Biochemist: The target is a bacterial transcriptional regulator, with this sequence: MSSTLEYIEFICNQIDEEWHPSYRKMFGDYFVYIRNKPIILVCDDVAYVKKLPCIASLMKDAESDIPFQGANEWYILDIEDRALVDEVVSALEKVSTVPLKRKRKKTP

The starting nanobody is: EVQLVESGGRLVRTGGSLRLSCAASGRTSGIHNMGWFRQAPGKEREVVAAIRLKDDATWHADFVKGRFTISRDNAKNTVYLQMNSLKPEDTAVYYCAATDLPILDPAFVNYWGQGTQVTVSS

Here is the predicted structure of the unmutated complex.
Amino acid sequence: MSSTLEYIEFICNQIDEEWHPSYRKMFGDYFVYIRNKPIILVCDDVAYVKKLPCIASLMKDAESDIPFQGANEWYILDIEDRALVDEVVSALEKVSTVPLKRKRKKTP
Amino acid sequence: EVQLVESGGRLVRTGGSLRLSCAASGRTSGIHNMGWFRQAPGKEREVVAAIRLKDDATWHADFVKGRFTISRDNAKNTVYLQMNSLKPEDTAVYYCAATDLPILDPAFVNYWGQGTQVTVSS
Repeated sequence: MSSTLEYIEFICNQIDEEWHPSYRKMFGDYFVYIRNKPIILVCDDVAYVKKLPCIASLMKDAESDIPFQGANEWYILDIEDRALVDEVVSALEKVSTVPLKRKRKKTP
Repeated sequence: EVQLVESGGRLVRTGGSLRLSCAASGRTSGIHNMGWFRQAPGKEREVVAAIRLKDDATWHADFVKGRFTISRDNAKNTVYLQMNSLKPEDTAVYYCAATDLPILDPAFVNYWGQGTQVTVSS
């Protein structure tokens, strides 16, 4: 199954531009990136975030589901709740361990 | 726990071909995607190709489309990268990678191989 570009664009619009939202598609699914960190997984037009302790209180009322066969459960993120999205994105961005893609400006 | 062992990297001339192999061993049932990254000196590690293990669907970065092909031998838990029409800019250490997510991204790689050097001479 896959997610629609229309839905991904809606998700990105729910995120403050200050976070520099972007996305990558692979195999019909998307990751939405927050300041170059992959934070929101989108499968079958459902937005998911990892179950990390830093968002447990924020997501206390959220549903959980497996985003794809064989996965652990992730929280389902209500992307229409802009305040919640901002708080969750902020918390996850702070703890995300991205291999630093340092853009070393070697003299070209 | 999964171990990934790459092989096949060597020196080849421009225009040549090379096949990389990645043997996966251990408890692979939780792995969703496997694929290849490369890292040239002074550059960031970049995704080259990915294969989804449930159905062997493939994905290739634009800079290798038409030249590189990822494939898998399901029976042997081995992933291959066939590299054709090699160019000097393909010179890099190539890393096998595995993830439990549907997208192969360096932030979410669960297991890395040790890498195999590919050198393409003029």

Structural biologist: Every structure and every effect on binding here comes from computation rather than experiment.

Biochemist: Numbering each chain sequentially, what does T58I in the nanobody's CDR2 do?

Structural biologist: It is predicted to be neutral, so the parent keeps threonine. Both side chains only graze target F27, which may be why the extra hydrophobicity makes little difference.

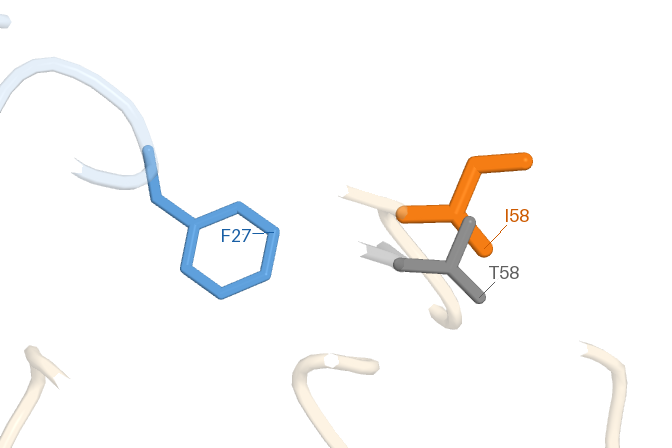
T58I beside target F27, with the old side chain gray, the new one orange and the target blue. Each close-up shows one of several predicted models, with close polar atoms joined by dashes; the description keeps to bonds found in a majority of the models.

Biochemist: What about P102Y in CDR3?

Structural biologist: Computed binding goes down, and proline stays. It rests against target L41 and F68, whereas the tyrosine variant cannot be placed reliably. The larger ring may not fit there.

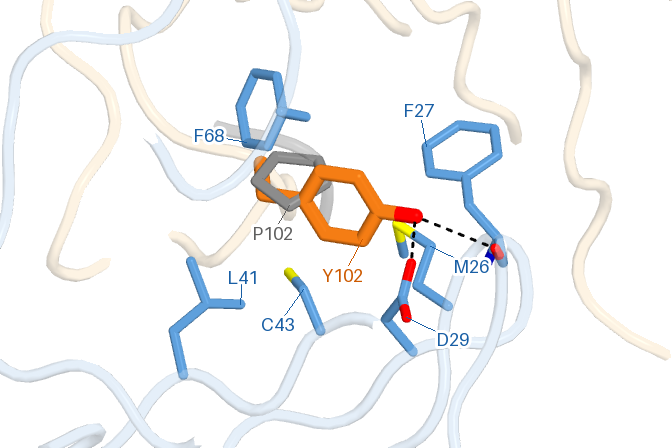
P102Y with target M26, F27, D29, L41, C43 and F68.

Biochemist: And P102G at the same position?

Structural biologist: That is also a poorer predicted binder and is dropped. Its pose is uncertain, but glycine has no side chain to offer target L41 and F68. Both trials suggest that this spot suits proline's compact, backbone-stiffening ring.

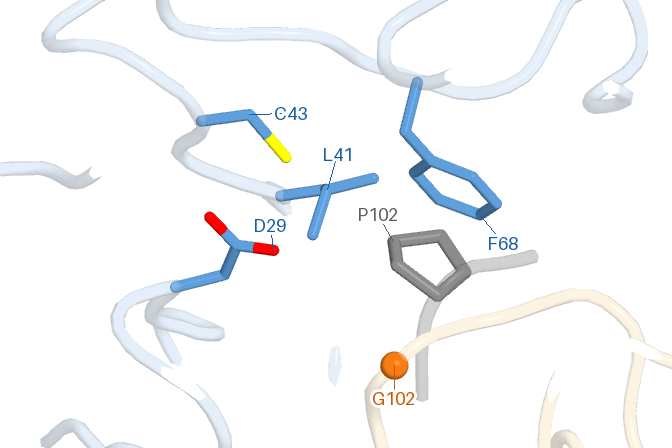
P102G with target D29, L41, C43 and F68.

Biochemist: How does W59M in CDR2 fare?

Structural biologist: The mutation is predicted to be deleterious, so tryptophan remains. It lies against target M26 and F27. There is no dependable pose with methionine, but a thin, flexible chain probably covers that hydrophobic pair less well than a broad ring.

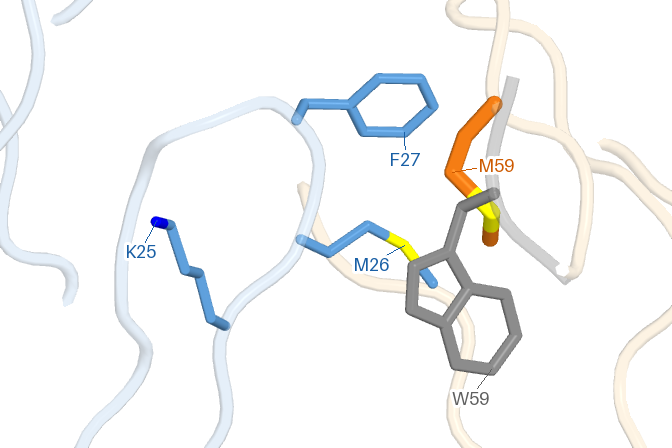
W59M with target K25, M26 and F27.

Biochemist: What happens with L101M in CDR3?

Structural biologist: Computed binding goes up, and this becomes the parent. Leucine contacts target F31 and F68; methionine keeps both and adds target W74 as the pose shifts. Its longer, unbranched chain and polarizable sulfur plausibly suit this aromatic cluster.

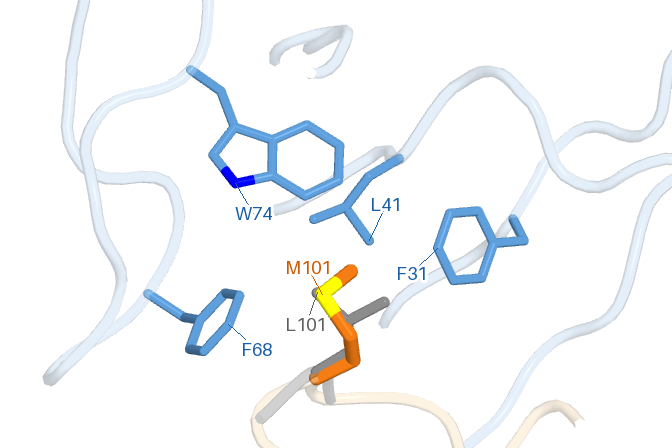
L101M with target F31, L41, F68 and W74.

Biochemist: What does D105A in CDR3 do to that parent?

Structural biologist: The variant is expected to be a much weaker binder and is discarded. In the parent, aspartate hydrogen-bonds to target Y33 and sits against both it and target P38. Alanine's methyl cannot make that bond, a likely cost, though the new arrangement is too uncertain to inspect.

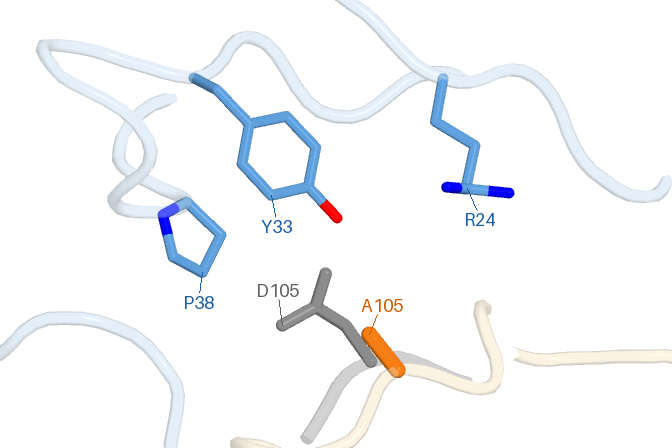
D105A with target R24, Y33 and P38.

Biochemist: And N33F, over in CDR1?

Structural biologist: It is less likely to bind, by the model, so asparagine stays. Phenylalanine keeps the contact with target F27 and adds target F68, but the pose moves. Binder H32 trades its contact with target F68 for a hydrogen bond to the backbone of target G70. Binder I103 gains target R24 but loses Y30, and binder L104 leaves target M26. The local gain seems to come at the expense of the wider fit.

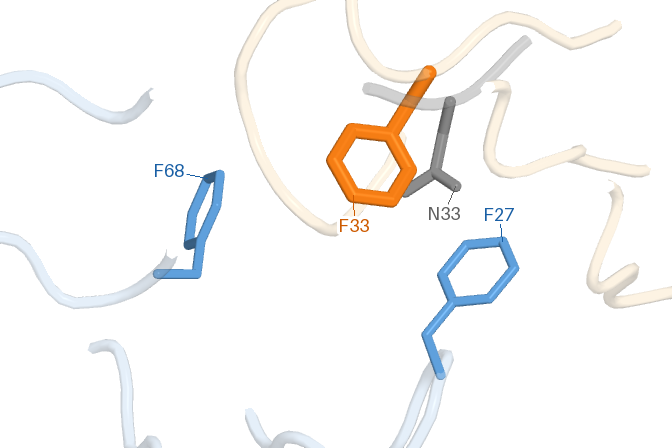
N33F with target F27 and F68.

Biochemist: What comes of F108L in CDR3?

Structural biologist: It is predicted to be beneficial and joins L101M in the parent. Leucine meets target F31 and P38, just as phenylalanine does, while a shift in pose brings binder I103 against target R24 and K25. The smaller hydrophobic side chain may let the loop settle closer to that strand.

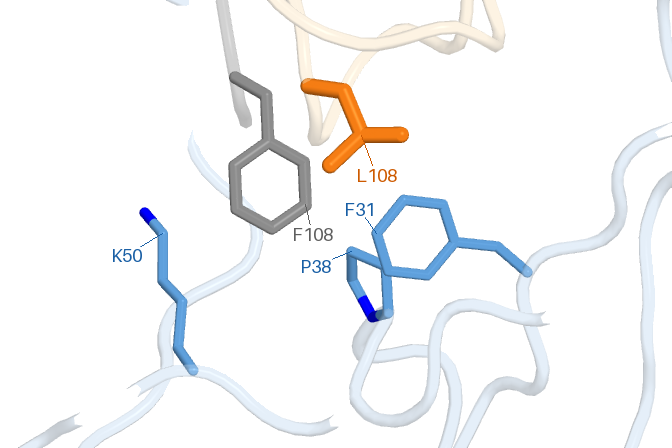
F108L with target F31, P38 and K50.

Biochemist: What about the next residue along, with V109Q?

Structural biologist: Computed binding falls sharply, and the parent is unchanged. Valine has no consistent contact with the target, and the glutamine variant gives no trustworthy pose, so contacts do not explain this result.

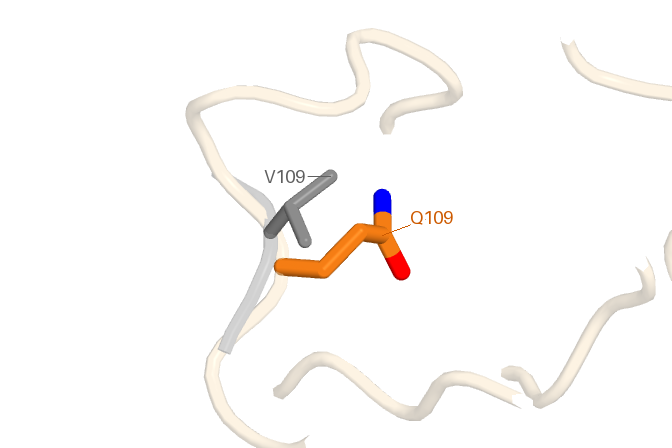
V109Q, with no target residue near enough to draw.

Biochemist: How does K54I in CDR2 turn out?

Structural biologist: It is a better predicted binder and becomes the parent. Lysine only brushes target Q69, while isoleucine packs against it. A branched, nonpolar side chain may sit more snugly along the glutamine's methylene groups than a mobile, charged one.

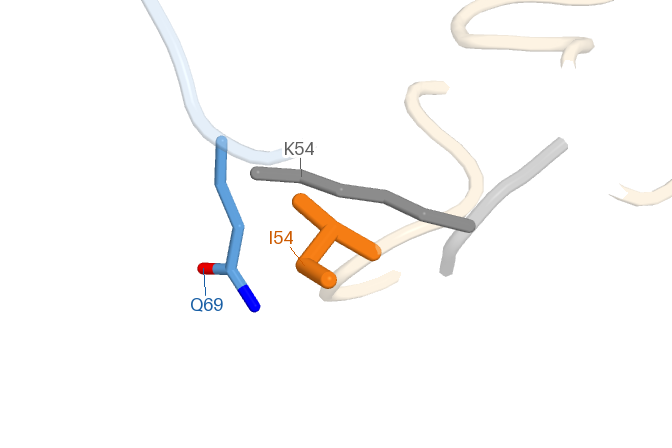
K54I with target Q69.

Biochemist: Back in CDR1, what does N33D do?

Structural biologist: It is predicted to be strongly deleterious and is not kept. Aspartate touches target F27 as asparagine does, but the pose changes, separating binder A50 from target M26 and binder I103 from target K25. The two side chains are nearly the same size, so the likely problem is a charge beside a hydrophobic ring. Together with N33F, this points to a preference for something small and neutral.

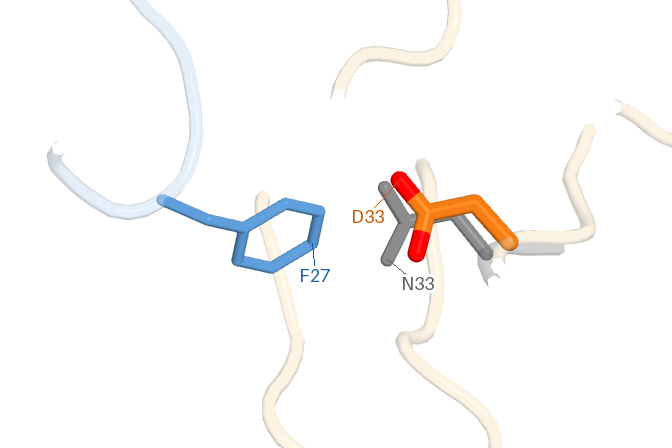
N33D with target F27.

Biochemist: And V109W in CDR3?

Structural biologist: By the model, it is far less likely to bind, so valine stays. Again contacts offer no explanation, since valine makes no steady ones and the variant's placement is unresolved. With both glutamine and tryptophan faring badly, valine may be supporting the shape of the loop.

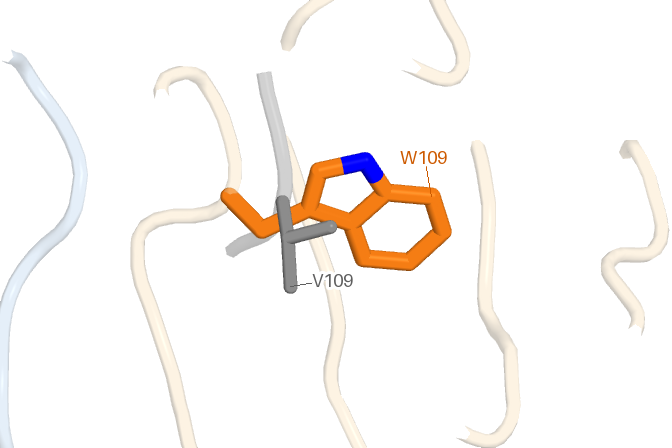
V109W, with no target residue close enough to show.

Biochemist: What is the effect of P106Q in that loop?

Structural biologist: Computed binding is about the same, and the parent retains proline. It skims target R102, and glutamine finds no lasting partner, so there appears to be little at stake here.

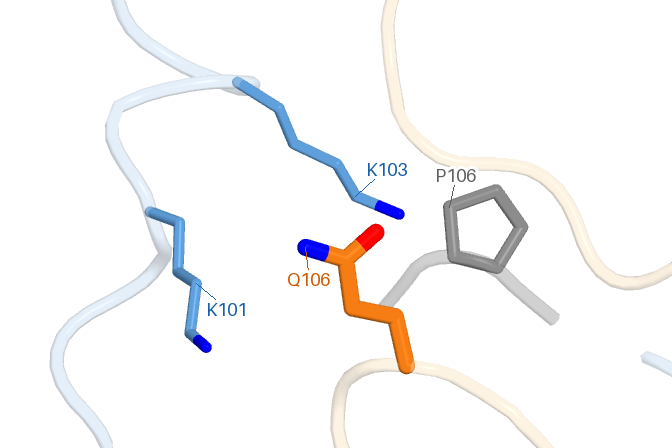
P106Q with target K101 and K103.

Biochemist: What about D105Y, right beside it?

Structural biologist: That is a much poorer predicted binder and is set aside. In the current parent, aspartate forms a salt bridge with target R24 and a hydrogen bond to target Y33. Tyrosine leans on both residues but makes neither bond, and binder P102 loses target D29. As with alanine, the missing carboxylate is the probable cause, and added bulk does not seem to compensate.

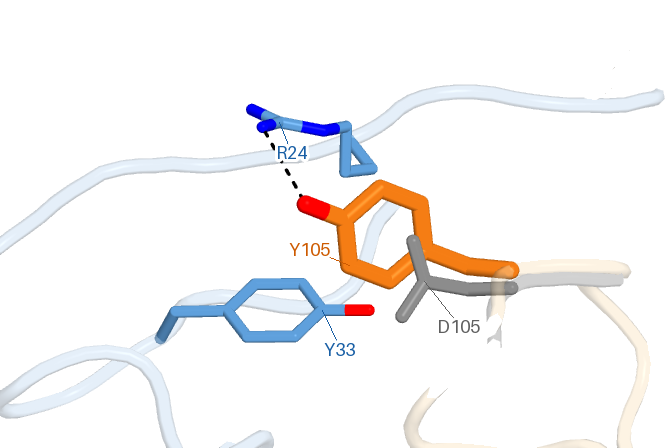
D105Y with target R24 and Y33.

Biochemist: How does R52F in CDR2 compare with the parent?

Structural biologist: It is expected to bind far more weakly, so arginine remains. Arginine lies against target F27, possibly helped by the attraction between a positive charge and an aromatic face. Phenylalanine would lose that, but without a credible pose for the variant this is only an inference.

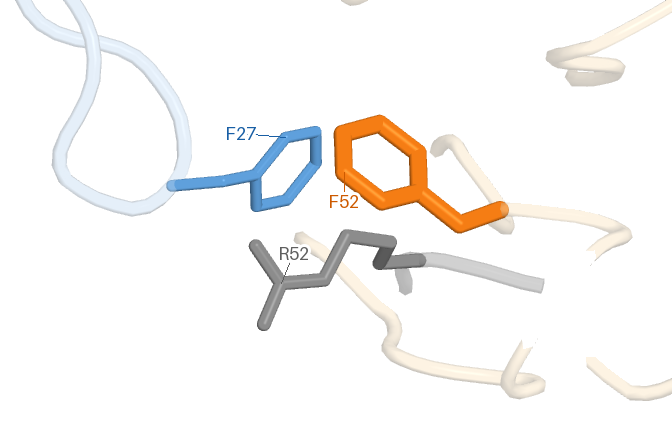
R52F with target F27.

Biochemist: And M101G in CDR3?

Structural biologist: Computed binding goes down steeply, and methionine is kept. In this parent it nestles against target F31 and W74. Glycine scarcely reaches target F68, and binder I103 loses target K25. The order of methionine, then leucine, then glycine suggests that reach into the aromatic cluster matters.

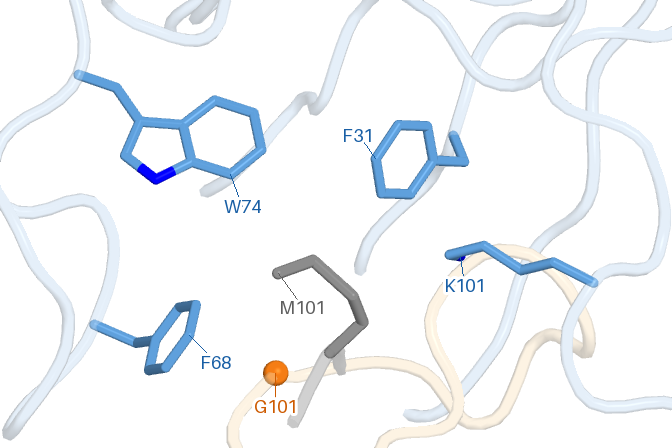
M101G with target F31, F68, W74 and K101.

Biochemist: Which design comes out best overall?

Structural biologist: The one carrying K54I, L101M and F108L. It is a far better predicted binder than the start, and its interface is modelled with confidence. Its sequence is: EVQLVESGGRLVRTGGSLRLSCAASGRTSGIHNMGWFRQAPGKEREVVAAIRLIDDATWHADFVKGRFTISRDNAKNTVYLQMNSLKPEDTAVYYCAATDMPILDPALVNYWGQGTQVTVSS

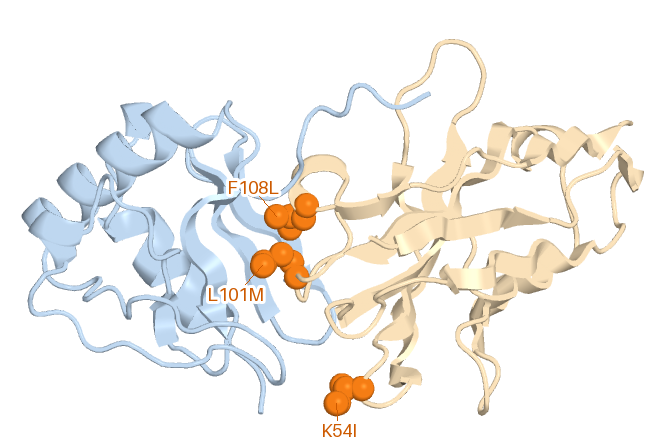
The final complex, with the target pale blue, the binder pale orange and the side chains that differ from the start as orange spheres.

Biochemist: So what does this target want from a binder?

Structural biologist: The predictions favor a largely hydrophobic interface with a charged anchor. In CDR3, that means a long, flexible M101 against target F31 and W74, a compact P102 against target L41 and F68, and leucine over phenylalanine at 108, against target F31 and P38. Binder I103 spans target K25, M26, Y30 and F31, though no trial varies it. The anchor is the carboxylate of binder D105, paired with target R24 and Y33.

Around target F27, the predictions favor the binder's small, neutral N33, its R52 and the broad ring of W59, which also covers target M26. Isoleucine does better than lysine at binder position 54, beside target Q69.

Binder positions 58 and 106 tolerate the mutations tried. The changes to avoid in the binder, by the model, are bulk or negative charge at 33, phenylalanine at 52, loss of the ring at 59, removal of the side chain at 101, and replacement of P102, D105 or V109, even though that valine has no steady contact with the target.